Client: What is the target?

Consultant: It is an AraC/XylS-type helix-turn-helix domain-containing protein from Actinomycetes, possibly just one domain of it. Its site is largely helical, with aromatic and aliphatic side chains bordered by polar ones.

Client: Here is the target sequence: MQLLLTEVLRLHLDTAPAAGHGWLTALRDPVLGPALEQLHSAPDRKWTVAELASAAAVSRSVIDERFRTVLGRSSIRYLHDWRMHIAQNLLASTSLPIGSVARRVGYDSEEAFSRAFKRAFGEAPSLWRSTGSADAAGLRTAARRR

And here is the starting design, a 67-residue minibinder: MSEKLERLKREREELREIFKEAAKEFDEMVETGEGSEEELDELDEEIFKIYIRIKLLRWRIKQEEKQ

Computed backbone of the complex, before any changes:
């Protein structure tokens, strides 16, 4: 049942309501789906558009067009957003040092990571972790010791 | 066997069920034509948030299993 409904939707992608509902479309897209799986599995890898295109068996221009037209953002911007999402989770749910979090999401410099995180979430990582912002976001409720 | 690992796996399975239900609702709204554009956009955003949480948990589980 679920598979049949999904197949009908895929067959009518160009006839779906002009809704522009990009996320579910992207997840089901035969090019974007594989590319997204690659980015999600290795957030710390220095992905290039060429590598993503190779993984999806398409040209670089096809990858760029699909990310822009379906997701409204570049593949590299998507990777950045994914890295920031993982970082937020790690800060809220572990006691890993900031530098360790930075490395796990692909930053060589804690300073570069801290700038990116502050730009994405409004506070530096250490402050975000310590001020209850994680609690307000519902990501972690316990164990702030220091 | 870590209690943290088991909790992450359980949460992922629960979210997978929620994802399936949300995707089914989306497909039904499209098929019947009964959803407004705004309702479809909102459900699409919710589906993506659920999907992203599932992928986050998959990554976290793999990190915990490497220990």
């Amino acid at each position: 049942m679920q598979l049949l409904l999904t197949e009908v939707l895929r067959l009518h992608l160009d006839t779906a309501p002009a809704a522009g509902h990009g996320w579910l479309t992207a997840l089901r897209d035969p090019v974007l789906g594989p590319a997204l799986e690659q980015l999600h599995s290795a957030p710390d890898r220095k992905w290039t558009v060429a590598e993503l295109a190779s993984a999806a068996a398409v040209s670089r221009s096809v990858i760029d067009e699909r990310f822009r037209t379906v997701l409204g953002r570049s593949s590299i911007r998507y990777l950045h957003d994914w890295r920031m999402h993982i970082a937020q989770n790690l800060l809220a749910s572990t006691s890993l040092p900031i530098g360790s979090v930075a490395r796990r999401v692909g930053y060589d410099s804690e300073e570069a990571f801290s700038r990116a995180f502050k730009r994405a979430f409004g506070e530096a990582p250490s402050l975000w972790r310590s001020t209850g912002s994680a609690d307000a976001a519902g990501l972690r409720t316990a164990a702030r010791r220091r | 066997m870590s209690e943290k690992l088991e909790r992450l796996k359980r949460e992922r399975e629960e979210l997978r069920e929620i994802f399936k239900e949300a995707a089914k609702e989306f497909d039904e709204m499209v098929e019947t034509g009964e959803g407004s554009e705004e309702e479809l956009d909102e459900l699409d955003e919710e589906i993506f948030k659920i999907y992203i949480r599932i992928k986050l948990l998959r990554w976290r589980i793999k990190q915990e299993e490497k220990q």

How do they fit together?

Consultant: The binder lays two helices against the target, the second making most of the contacts. The site runs from the target's His21, Trp23, Leu24, Leu27 and Arg28, past His40, to Trp82, His85, Ile86, Asn89 and Leu90. Every structure and binding effect here is computed rather than measured.

Client: How would binding shift if the binder took on D27N+E31P?

Consultant: It would likely weaken greatly. In the first helix, the binder's Asp27 forms a salt bridge with the target's Arg28, while Glu31 has no stable contact. The variant cannot be placed reliably on the target. Asparagine removes the charge and proline can disrupt a helix, so either could be responsible.

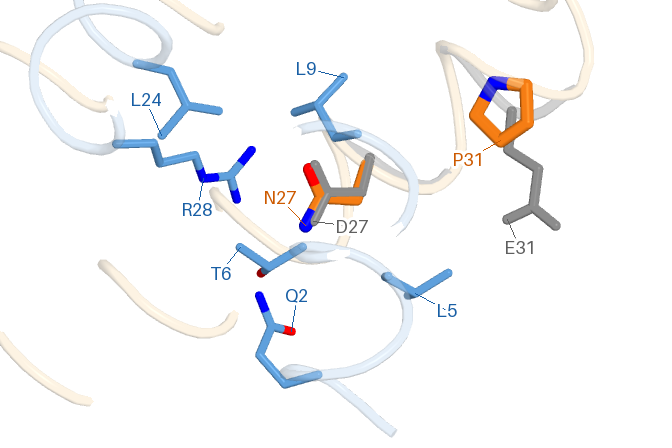
D27N+E31P is overlaid on the earlier pose, with old side chains gray, new ones orange and target residues, including Leu24 and Arg28, blue. Only one of the repeated predictions is pictured each time, with dashes for its possible hydrogen bonds; only those that persist from model to model count as bonds in the text.

Client: Would W59A leave the binder binding any differently from the starting design?

Consultant: No, essentially no differently, by prediction. The binder's Trp59, late in the second helix, rests against the target's Pro43, Ile86 and Leu90, and alanine loses these contacts. The pose shifts, though, and the binder's Phe48 picks up the target's Trp82 and His85, which may compensate. Trp59 stays.

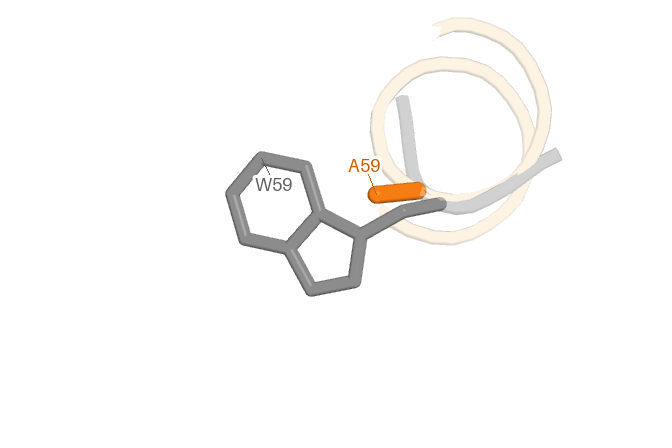
W59A is shown with the old binder laid onto the new pose and no target residue near enough to draw.

Client: Does E31Y strengthen binding?

Consultant: No, predicted binding gets much weaker. Neither glutamate nor tyrosine at this first-helix position keeps a contact with the target, so the contacts don't explain the drop.

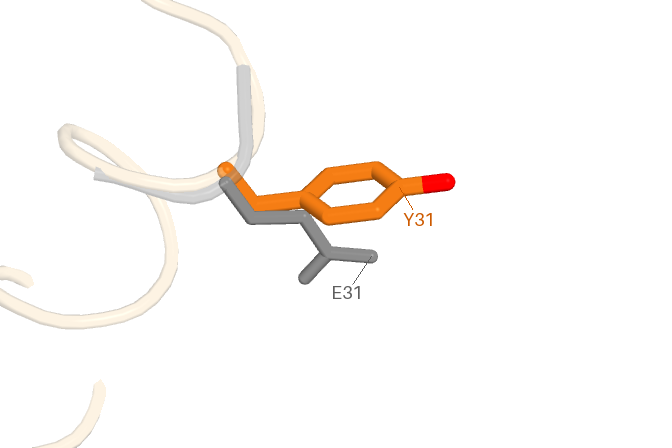
E31Y appears with the old binder superimposed on the new pose, without any target residue in range.

Client: What's Y51L likely to do to binding?

Consultant: Likely diminish it sharply. The binder's Tyr51, midway along the second helix, lies against the target's Leu27 and His40 and hydrogen-bonds to that histidine. With leucine, no dependable pose emerges. It is shorter and has neither ring nor hydroxyl, so it probably cannot serve this partly polar spot.

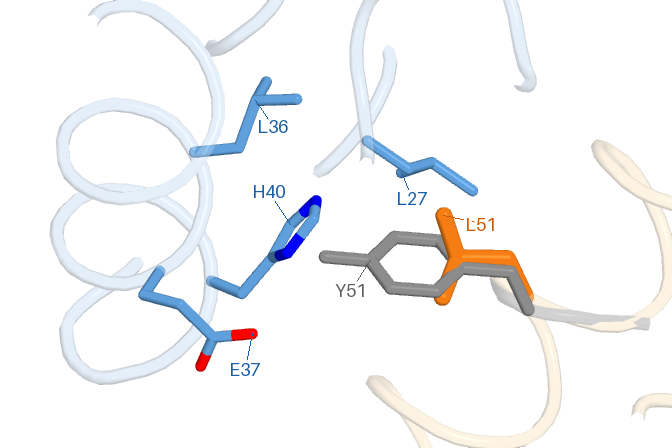
Y51L is overlaid on the earlier pose beside the target's Leu27, Leu36, Glu37 and His40.

Client: Does the E31D variant show enhanced affinity over the starting design?

Consultant: No, predicted affinity is comparable. The pose moves, but aspartate, like glutamate, finds no lasting partner on the target. Since tyrosine and the proline-containing variant fare badly, an acidic side chain may suit this position for some indirect reason. Glu31 remains.

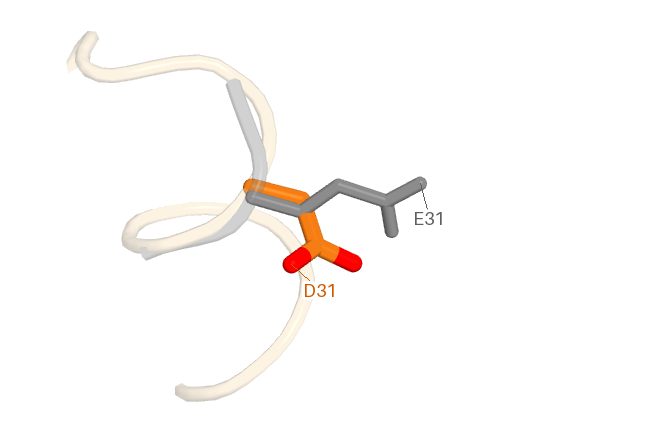
E31D is shown with the old binder placed on the new pose and no target residue close enough to include.

Client: How would binding shift with I52V?

Consultant: It would probably strengthen. The binder's Ile52, in the second helix, touches the target's Trp82 and His85; valine keeps these and adds Ile86 and Asn89. The smaller hydrophobic side chain may let the helix settle more snugly. As the pose adjusts, the binder's Ile47 gains the target's Trp23 and its Asp41 gains Gly20, although its Arg58 loses a salt bridge to the target's Glu37. This variant becomes the working design.

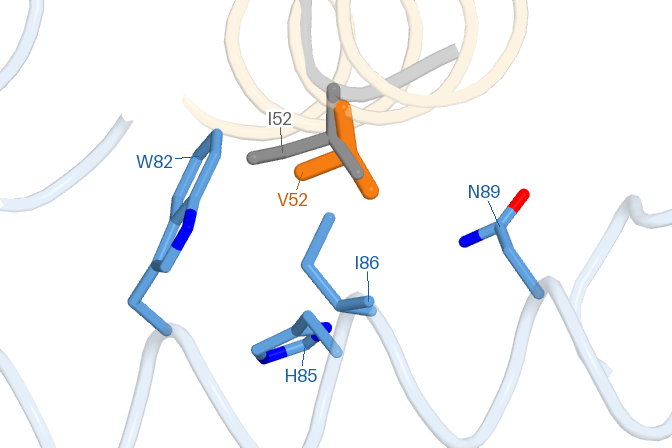
I52V is shown with the old binder laid onto the new pose, near the target's Trp82, His85, Ile86 and Asn89.

Client: Would F26L+D27Q leave the binder binding any differently from the working design?

Consultant: Yes, far more weakly, the prediction says. The binder's Phe26 nestles against the target's His21 and Leu24, and its Asp27 pairs with Arg28. The variant has no trustworthy pose. Losing the ring, the charge or both could explain this. Both variants that neutralize Asp27 fare badly, but each carries another replacement, so the salt bridge's importance is unproven.

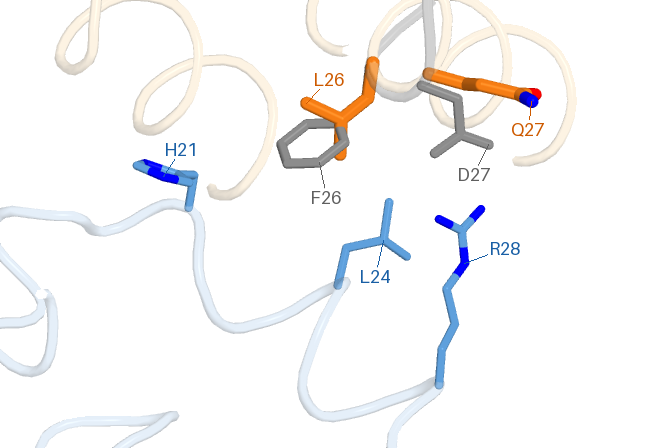
F26L+D27Q is overlaid on the earlier pose alongside the target's His21, Leu24 and Arg28.

Client: Does D44I strengthen binding?

Consultant: No, modelled binding gets weaker. The binder's Asp44, in the second helix, touches the target's His21 and Trp23 and hydrogen-bonds to the backbone of Gly22, Trp23 and Leu24. Those residues begin a helix, where exposed backbone NH groups typically welcome a carboxylate. Isoleucine cannot make such bonds and merely rests on the target's Gly20 and Leu24 in a shifted pose. Losing that helix cap is the likely cost.

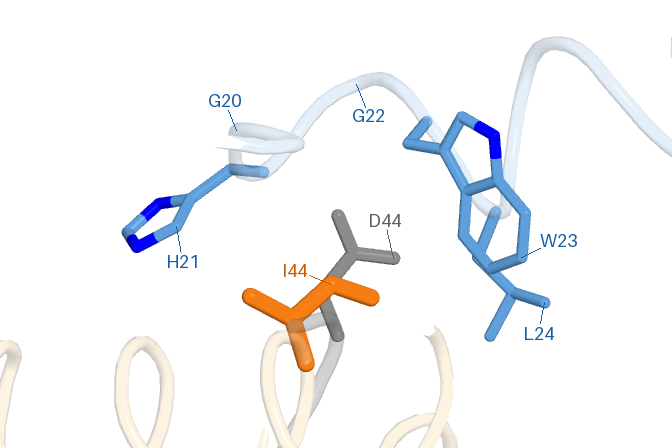
D44I is seen beside the target's Gly20, His21, Gly22, Trp23 and Leu24.

Client: What's D41R+E45N likely to do to binding?

Consultant: Likely enhance it. Early in the second helix, the binder's Asp41 touches the target's Gly20 and hydrogen-bonds to His21, while its Glu45 has no regular partner. Arginine gives up those hydrogen bonds but lies against the target's Leu13 and Gly20, and asparagine just grazes Leu13, Ala16 and Pro17. The pose shifts, bringing the binder's Phe48 onto Pro17. This fairly nonpolar stretch may prefer arginine's long chain, or fewer acids nearby, but neither replacement can be credited alone. Both enter the working design.

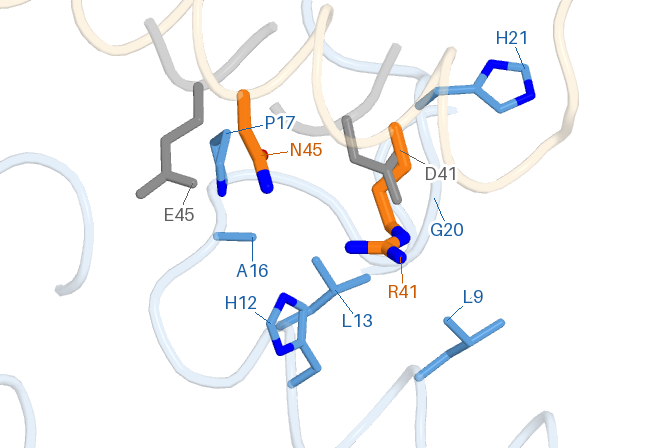
D41R+E45N is shown with target residues including Leu13, Ala16, Pro17, Gly20 and His21.

Client: Does the E6K variant show enhanced affinity over the working design?

Consultant: No, computed affinity is comparable. This position, near the start of the binder's first helix, makes no consistent target contact with either residue, which probably explains why reversing its charge matters little. Glu6 is kept.

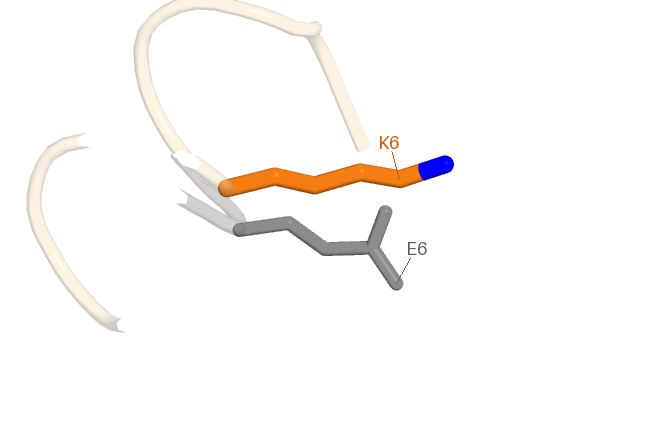
E6K is shown close up, with no target residue within drawing range.

Client: How would binding shift if the binder took on E37A?

Consultant: It would likely weaken. The binder's own Glu37, at the beginning of the second helix, hydrogen-bonds to the target's His21 in the working design. Alanine offers no such contact, and as the pose moves, the binder's Leu40 and Asp44 also come away from His21. That wider loosening may matter more than the hydrogen bond itself.

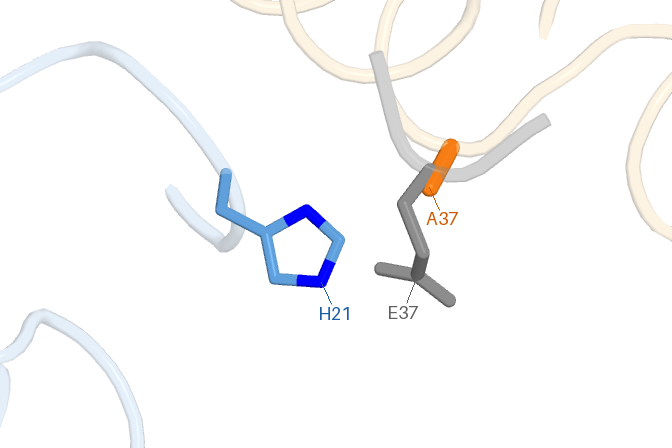
E37A is seen next to the target's His21.

Client: Would L40V leave the binder binding any differently?

Consultant: Yes, more weakly, according to the prediction. The binder's Leu40, in the second helix, presses on the target's His21, and valine appears too short to reach it. The pose changes, and the binder's Glu37 and Asp44 lose their contacts with that histidine too. Its Arg58 regains the salt bridge to the target's Glu37, apparently without making up the loss.

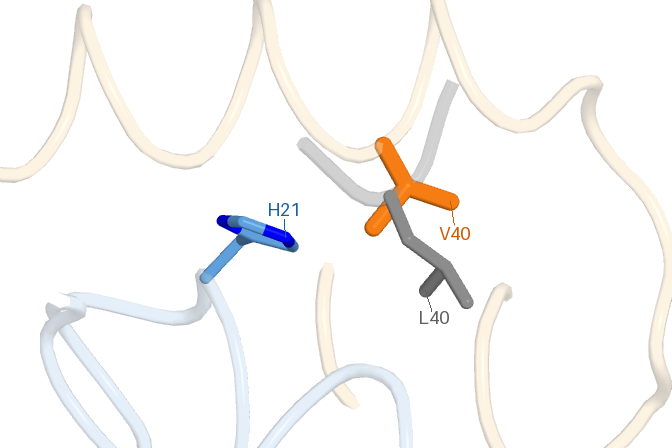
L40V is shown facing the target's His21.

Client: Does L56V strengthen binding?

Consultant: Yes, it is predicted to. The binder's Leu56, further along the second helix, contacts the target's Asn89 and Leu90; valine holds these and adds Ile86. The binder's Trp59 also gains the target's Leu90 and Leu96, and its Arg60 hydrogen-bonds to the backbone of Ser93. A compact side chain plausibly lets the neighbors approach more closely. The working design takes on Val56.

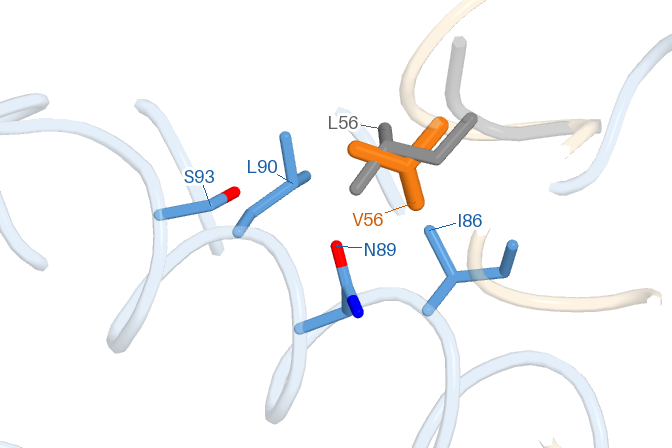
L56V is shown against the target's Ile86, Asn89, Leu90 and Ser93.

Client: What's Y51L likely to do in this working design?

Consultant: Likely diminish binding. This time there is a pose to inspect: leucine retains tyrosine's packing on the target's Trp23, Leu27 and Trp82, but loses both the packing and the hydrogen bond with His40. The binder shifts, and its Phe26, Glu37 and Leu40 lose the target's His21. Together with the earlier Y51L result, this suggests that hydrophobicity alone is insufficient and that reaching His40 helps position the binder.

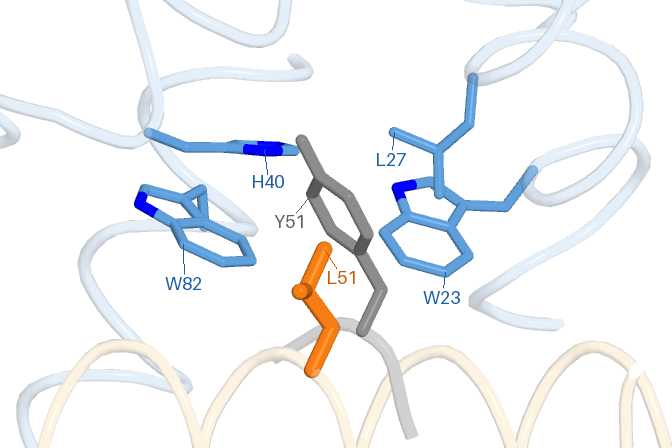
Y51L is seen among the target's Trp23, Leu27, His40 and Trp82.

Client: Does the E37Q variant show enhanced affinity over the working design?

Consultant: No, expected affinity is comparable. Glutamine does not maintain the packing or hydrogen bond that the binder's Glu37 makes with the target's His21, but unlike alanine, it leaves the neighboring contacts intact. Neither the charge nor that bond seems essential, then, although a long polar side chain may help. Glu37 stays.

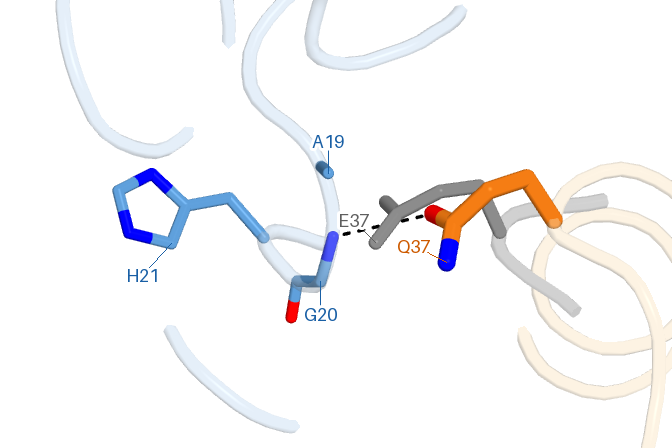
E37Q is shown near the target's Ala19, Gly20 and His21.

Client: How would binding shift with R60Q?

Consultant: It would probably not shift. The binder's Arg60, toward the end of the second helix, touches the target's Ser93 and Thr94 and hydrogen-bonds to the Ser93 backbone. Glutamine keeps only Thr94, but the binder's Arg53 forms hydrogen bonds to the target's Asn89 and Ser93, perhaps offsetting the loss. Arg60 is retained.

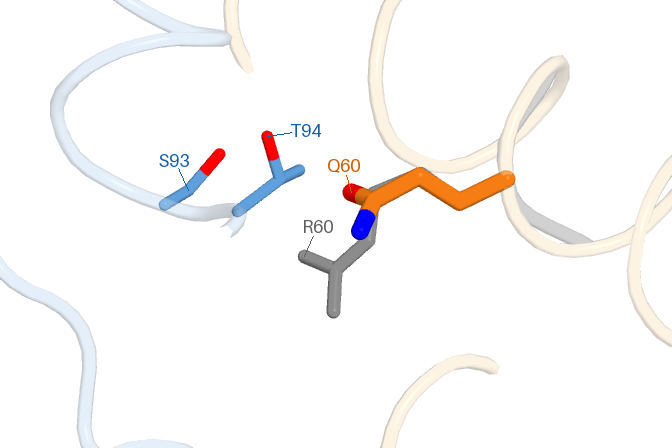
R60Q is shown beside the target's Ser93 and Thr94.

Client: Which design is best overall?

Consultant: The one carrying D41R+E45N+I52V+L56V. It has a confidently modelled interface and is predicted to bind far better than the starting design. Its sequence is: MSEKLERLKREREELREIFKEAAKEFDEMVETGEGSEEELRELDNEIFKIYVRIKVLRWRIKQEEKQ

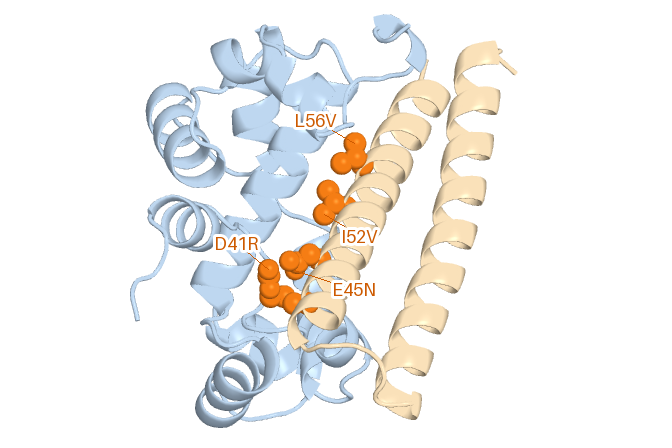
The whole final complex shows the target in pale blue, the binder in pale orange and the side chains that differ from the start as orange spheres.

Client: What does this target want from a binder?

Consultant: The predictions favor a second helix anchored by Asp44, whose carboxylate meets the backbone at the start of a target helix, and by Tyr51, which combines aromatic packing with a hydrogen bond to the target's His40. Around the target's His21, they favor leucine's reach at binder position 40 and glutamate or glutamine at 37. Facing the target's Trp82, His85, Ile86, Asn89 and Leu90, they prefer compact valines at 52 and 56. The binder's Arg41 and Asn45 are favored as a pair.

The binder's Phe26 and Asp27 are worth keeping, though neither is tested alone, as is an acid at 31. Its Phe19, Ile47 and Phe48 pack on the target's Trp23, but their importance is untested. Positions 6, 59 and 60 tolerate the replacements tried. The changes to avoid, on these predictions, are isoleucine at 44, leucine at 51, tyrosine at 31, alanine at 37, valine at 40 and the paired replacements that remove Asp27.